# Reading a nanobody interface swap by swap

The target is a DUF1844 domain-containing protein.

Target sequence: MSDTSPAASPASHDAPQTPGFDAMTRDIADVPAVEVITTVAVHLMSAAAVNLGLAEEGEAHKDLDEARKLIQALAGLMDASATEISSFHAAPLRDGLKSLQLAFREASLVPDEPGQGPGEKYTGPVFG

Starting nanobody, numbered sequentially along the chain: EVQLVESGGGLVQPGGSLRLSCAASGFIFSLYDMSWVRQAPGKGLEWIGRITVLGTTYYNPSLKSLVTISRDNSKNTLYLQMNSLRAEDTATYYCARGRPGDFLSPDPGLDGLAYWGQGTTVTVSS

Here is the predicted structure of the unmutated complex.
Amino acid sequence: MSDTSPAASPASHDAPQTPGFDAMTRDIADVPAVEVITTVAVHLMSAAAVNLGLAEEGEAHKDLDEARKLIQALAGLMDASATEISSFHAAPLRDGLKSLQLAFREASLVPDEPGQGPGEKYTGPVFG
Amino acid sequence: EVQLVESGGGLVQPGGSLRLSCAASGFIFSLYDMSWVRQAPGKGLEWIGRITVLGTTYYNPSLKSLVTISRDNSKNTLYLQMNSLRAEDTATYYCARGRPGDFLSPDPGLDGLAYWGQGTTVTVSS
Repeated sequence: MSDTSPAASPASHDAPQTPGFDAMTRDIADVPAVEVITTVAVHLMSAAAVNLGLAEEGEAHKDLDEARKLIQALAGLMDASATEISSFHAAPLRDGLKSLQLAFREASLVPDEPGQGPGEKYTGPVFG
Repeated sequence: EVQLVESGGGLVQPGGSLRLSCAASGFIFSLYDMSWVRQAPGKGLEWIGRITVLGTTYYNPSLKSLVTISRDNSKNTLYLQMNSLRAEDTATYYCARGRPGDFLSPDPGLDGLAYWGQGTTVTVSS
């Protein structure tokens, strides 16, 4: 019988208007830059939280050196993108960043001096 | 200790409205997606919707016109606004917390909801 491969599905062009897992089907060329930036910011938040031991595996995944890098990257991304991130997303992203900075300080045996913690180069000192 | 405490349930007439609250403690609320789930008497769990850390909401299509989910990170509180209530909306309503890793799985449904409140009962009756 014939060995006919089906044509590549055009479903890769159907970027969902609704939320959820279907984001993987969108062509990156059709994704607005602000959506890419906020998606990356959320991924950085998630990864930092995991490295602070906030995930299901708890302290098994705690790695403060990695968390510092991720929090620093998140703060820098938000700072560089300030004019591009909508006011709707800016508040929750800022809240999340502050929460990560405070959790990092709490997890540190010797807390950084004010203004020296991860991301504080961009946000200024974080107070609890 | 993760705690989720629902409130605001009670008796409401058909066509009425009700706002439920879920007070969260024992975790960093601003870092987690939050969900509402309900269970009608004698029935299984039905997912209502989810609100992400960014405030984006996702709803069960069959309930989308009836509900609105919101959150207030400054008060560690999740809300469910319900309108045009019907007798079939009689249920115990639960709030539930996702995991931080759930950011990478944007639509887990009931999977990944490891922490649940005690529930608040809504009865829609004349």

None of these binders has been made or assayed, so every structure and outcome here is a prediction.

## CDR3 near target S46 and E56

The first step is F103→Y in the binder's CDR3, where the phenylalanine lies against target V42 and S46. The score is about level, and the starting design remains the baseline. The tyrosine keeps only S46 as the binder shifts, suggesting that its hydroxyl adds little.

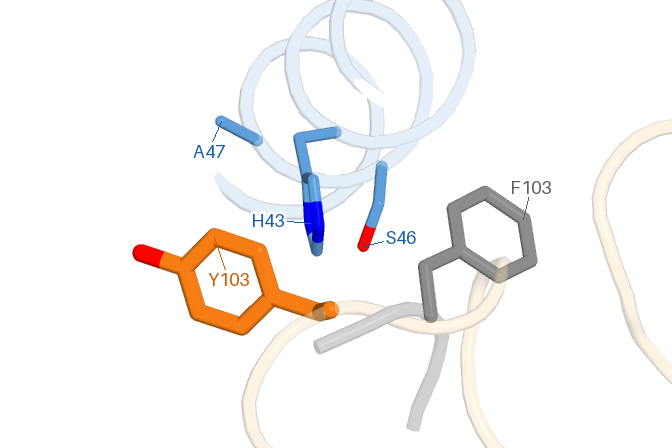
F103→Y near target H43, S46 and A47, with the old binder laid onto the new pose, the old side chain gray, the new one orange and target residues blue. Only one of the repeated predictions is pictured each time, with dashes for its possible hydrogen bonds; the text follows the consensus of the predictions, so the two can differ.

P100→L replaces a CDR3 proline that touches target A49, L54 and A55 and hydrogen-bonds to S46 through its backbone. The variant is superior by the score and becomes the baseline. Leucine keeps target A49 and L54 but loses the bond. As the binder resettles, its own L54 reaches target T38, its Y115 hydrogen-bonds to E56, and its L31 leaves S99. A flexible hydrophobic residue may allow a better overall seating.

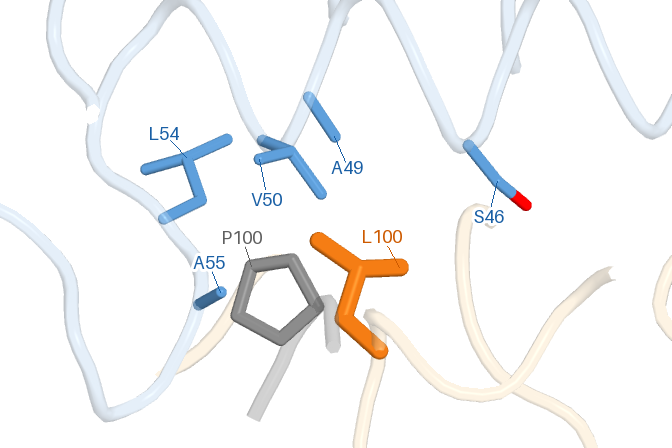
P100→L among target S46, A49, V50, L54 and A55.

Next, Y115→R changes the CDR3 tyrosine now bonded to target E56. The score hardly moves, so tyrosine stays. Arginine forms a salt bridge with E56, which binder A114 also meets; one polar interaction probably just replaces another.

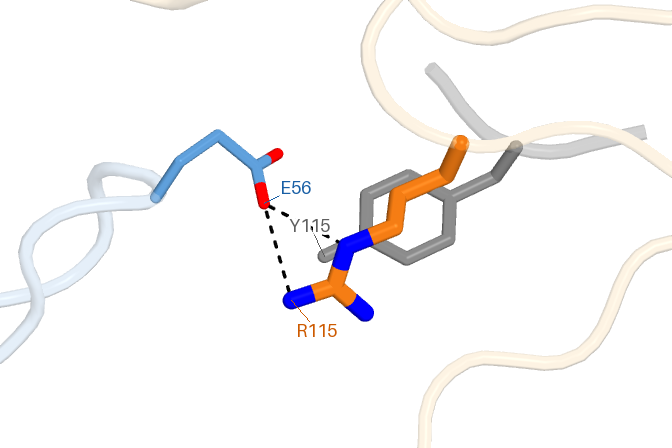
Y115→R beside target E56.

## CDR1, CDR2 and CDR3 against the helices

One step combines S30→Y in CDR1 with F103→L. The serine hydrogen-bonds to target S99, and the phenylalanine now rests on H43 and S46. By the score, the pair is far inferior and is dropped. No reliable placement emerges for the binder. Crowding at position 30 or loss of the ring at 103 could be responsible.

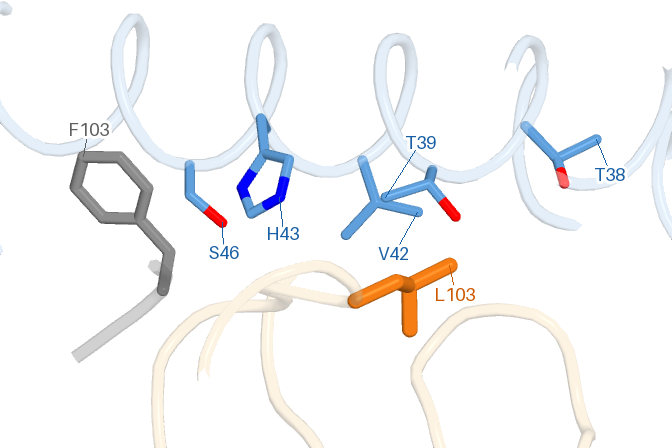
F103→L near target V42, H43 and S46, with the variant laid onto the earlier pose.

V53→Y, at a CDR2 valine touching target M45, comes with F103→I at the H43 and S46 contact. This variant is far inferior by the score, leaving the baseline unchanged. Its position on the target is too uncertain to read. Both paired steps remove the ring at 103 while adding bulk elsewhere, so neither isolates a cause.

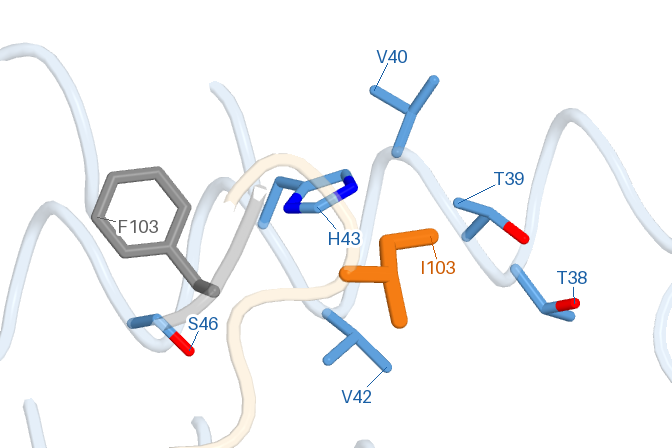
F103→I near target V42, H43 and S46, with the variant overlaid on the earlier pose.

S30→T alters the binder's hydrogen-bond partner for target S99. It proves superior by the score and is carried forward. Threonine preserves the bond and also touches target D95, probably because it retains a hydroxyl while adding a small methyl group.

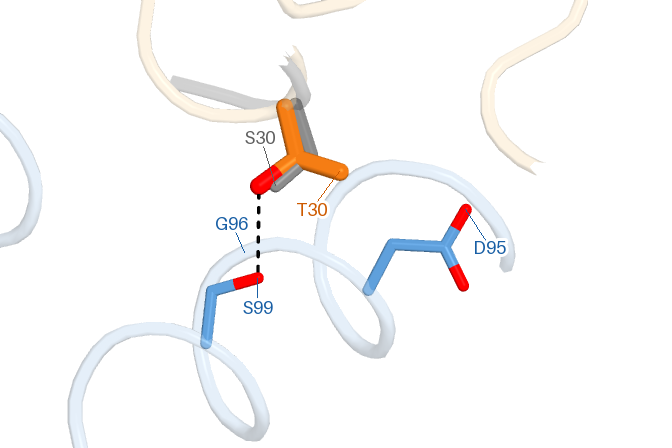
S30→T with target D95, G96 and S99.

## CDR3 around target H43

L104→F enlarges a CDR3 residue that leans on target H43. The result is roughly a tie, and leucine stays. The ring only grazes H43, and binder P61 loses target Q17, so the extra bulk appears to find no pocket.

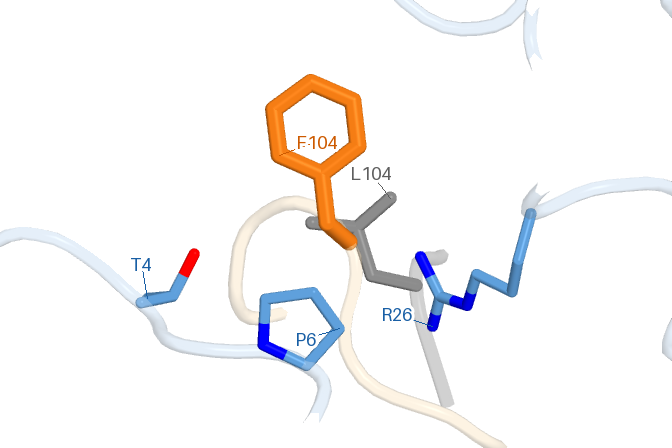
L104→F with target T4, P6 and R26, the old binder laid onto the new pose.

F103→Y now accompanies D107→G, changing CDR3 residues that meet target H43 and S46, and T18, respectively. The pair scores much like the baseline and is not kept. Tyrosine retains only H43 and glycine has no stable partner, suggesting that the T18 contact matters little.

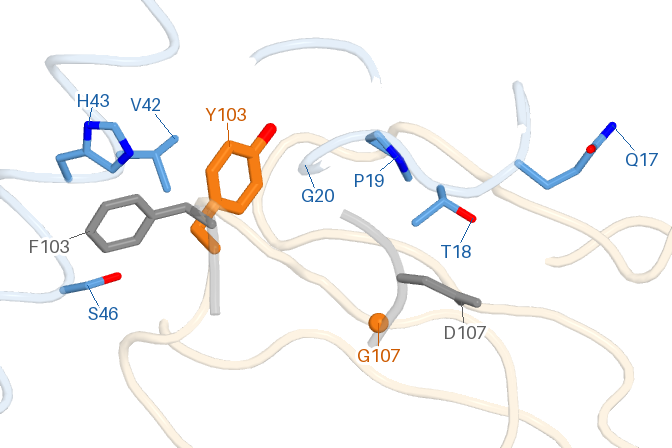
F103→Y and D107→G near target T18, P19, H43 and S46.

F103→Y is then tried alone on this baseline, where the ring sits against target H43 and S46. There is no clear difference, and phenylalanine remains. Both contacts survive, consistent with either aromatic ring serving here.

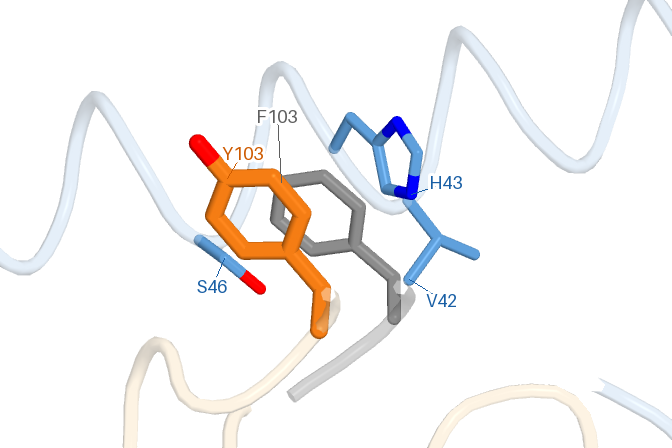
F103→Y beside target V42, H43 and S46.

## CDR2 and CDR1 near target M45

V53→I lengthens the CDR2 side chain touching target M45. With the score essentially unchanged, valine stays. Isoleucine meets the same methionine while binder P61 loses target Q17; the added carbon seems merely tolerated.

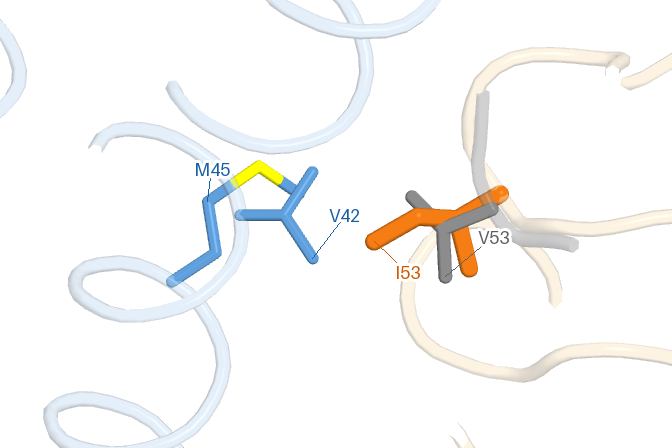
V53→I near target V42 and M45.

L31→F replaces the CDR1 leucine nestled against target G96 and L100. The swap is inferior by the score and is discarded. Phenylalanine adds target M45, A49 and S99, but the binder moves: its T30 loses both D95 and the bond to S99, and its Y32 loses a hydrogen bond to the backbone of target L54. The larger ring likely pries its neighbors away.

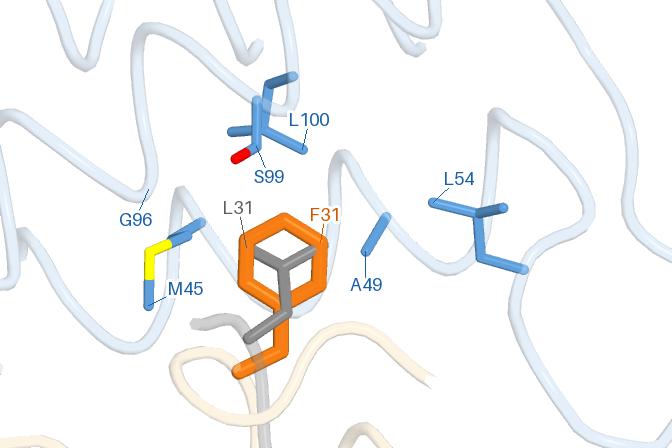
L31→F among target M45, A49, L54, G96, S99 and L100.

## The middle of CDR3

P106→R changes a binder proline that only brushes target P19, G20, F21 and M24. It comes out about even and is not adopted. Arginine touches target D22 and binder Y58 gains T18, while binder P61 loses Q17. These changes may offset each other.

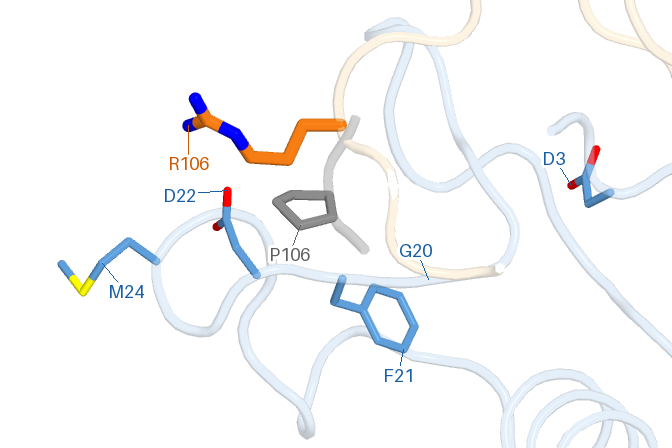
P106→R near target G20, F21, D22 and M24.

The next step pairs F103→Y, at target H43 and S46, with L110→I, at a binder residue lacking a consistent partner. The baseline stays, since the score is comparable. Tyrosine adds target V42, isoleucine remains unengaged, and binder P61 loses Q17, apparently with little net effect.

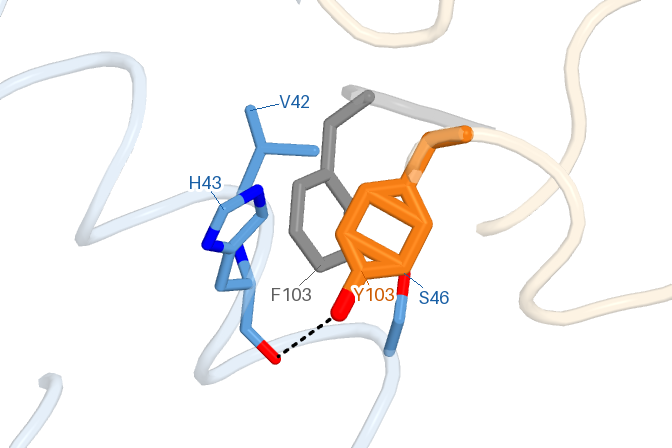
F103→Y against target V42, H43 and S46.

## CDR2 near target V42 and L93

L54→Y replaces the binder's CDR2 leucine, which rests on target V42 and L93. By the score it is inferior, so leucine is retained. Tyrosine keeps both partners, adds T38 and H89, and makes a backbone hydrogen bond with H89; binder G101 gains another with target S46. These contacts do not explain the decline.

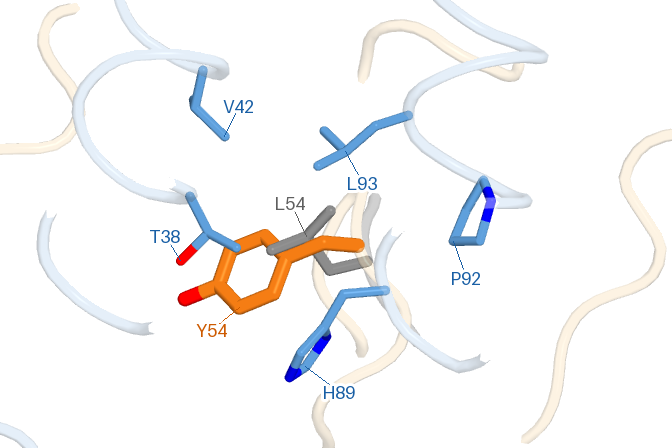
Binder L54→Y among target T38, V42, H89, P92 and L93.

## Along the CDR3 loop

P108→N removes a binder proline that skims target P19. The score shows little change, and the swap is left behind. Asparagine finds no lasting partner and binder P61 loses target Q17, suggesting that neither contact carries much weight.

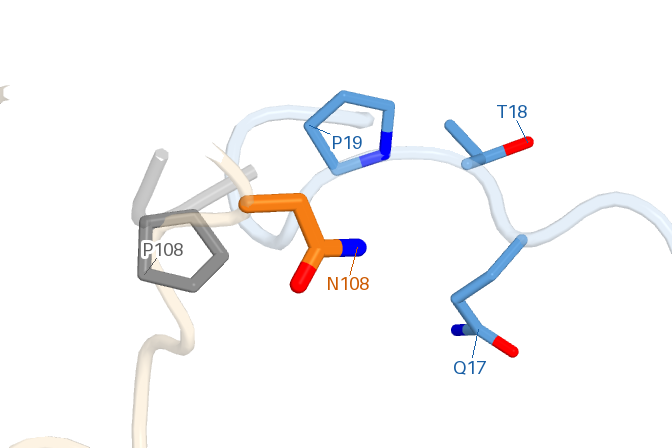
P108→N near target Q17, T18 and P19, the old binder laid onto the new pose.

F103→Y, at target H43 and S46, is joined by S105→T, at a serine lightly touching target G20. Together they roughly match the baseline, which stands. Tyrosine holds only H43, threonine makes no regular contact, and binder P61 again loses Q17. Keeping a ring on H43 may be enough.

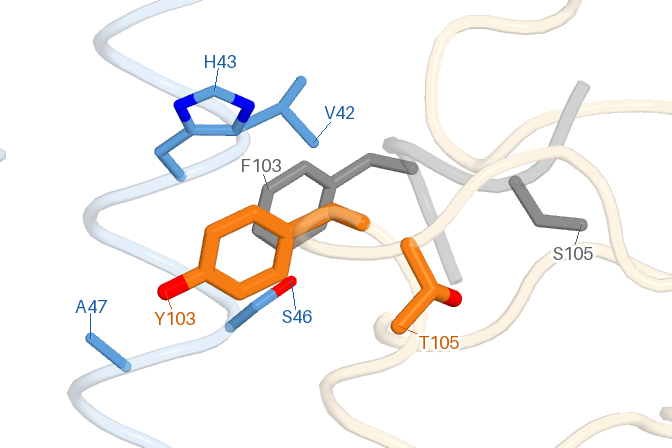
F103→Y and S105→T with target V42, H43, S46 and A47.

L104→S shrinks the binder leucine lying on target H43. This is another near tie and is not kept. Serine disengages, binder F103 loses target S46 and binder P61 loses Q17, while the backbone of binder G101 bonds to S46. The leucine therefore looks dispensable.

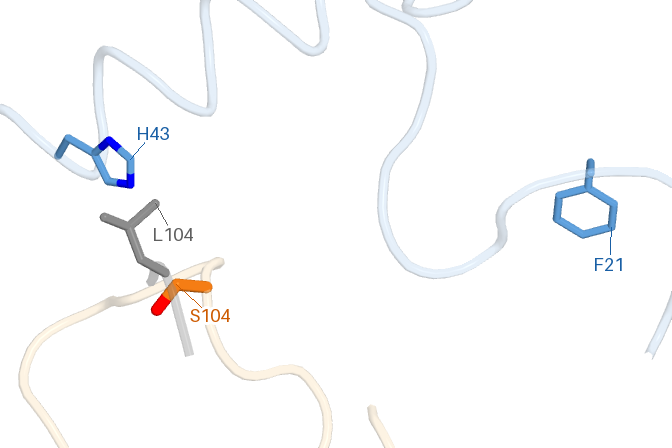
L104→S near target F21 and H43.

L104→F returns alongside A114→V; the leucine contacts target H43, and the alanine just reaches E56. The combination is superior by the score and becomes the baseline. Neither new side chain holds a steady contact. Instead the binder repositions: its R99 forms a salt bridge with target E57, its L100 leaves target L54, and its F103 leaves S46. Since L104→F alone changes little, valine may reshape the loop, by itself or together with phenylalanine.

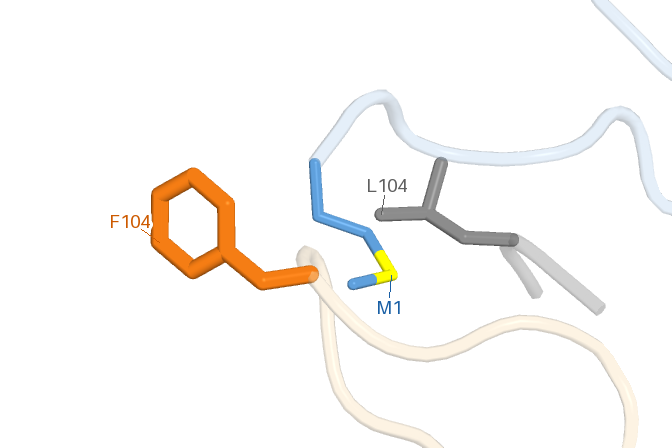
L104→F with target M1, the old binder laid onto the new pose.

## The whole interface

The best design carries S30→T, P100→L, L104→F and A114→V. It is far superior to the start by the score, though its predicted interface is only moderately confident.

Final sequence: EVQLVESGGGLVQPGGSLRLSCAASGFIFTLYDMSWVRQAPGKGLEWIGRITVLGTTYYNPSLKSLVTISRDNSKNTLYLQMNSLRAEDTATYYCARGRLGDFFSPDPGLDGLVYWGQGTTVTVSS

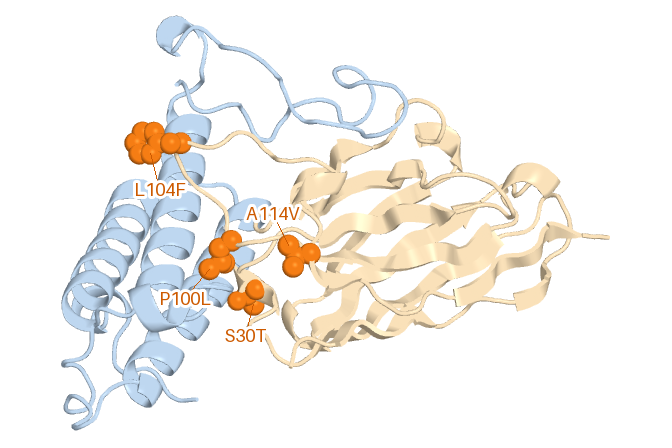
The final complex, with the target pale blue, the binder pale orange and side chains that differ from the start as orange spheres.

Against the target's helices, the predictions favor aliphatic side chains of moderate size: binder L31 on target G96 and L100, valine or isoleucine at 53 on M45, binder L54 on T38, V42, H89 and L93, and binder L100 on A49, V50 and neighboring A55. At binder position 103, phenylalanine and tyrosine serve about equally against target H43.

Around this core, they favor polar partners: a small hydroxyl residue at 30, preferably threonine, for target S99 and D95; binder Y32 for the backbone of target L54; and binder R97, R99 and Y115 for the acidic E56 and E57. The positions tried from 104 to 110 tolerate change and seem to contribute little direct contact.

The predictions argue against aromatic replacements for the binder's leucines at 31 and 54, even when these touch more of the target. They also disfavor combining an aliphatic residue at 103 with tyrosine at 30 or 53.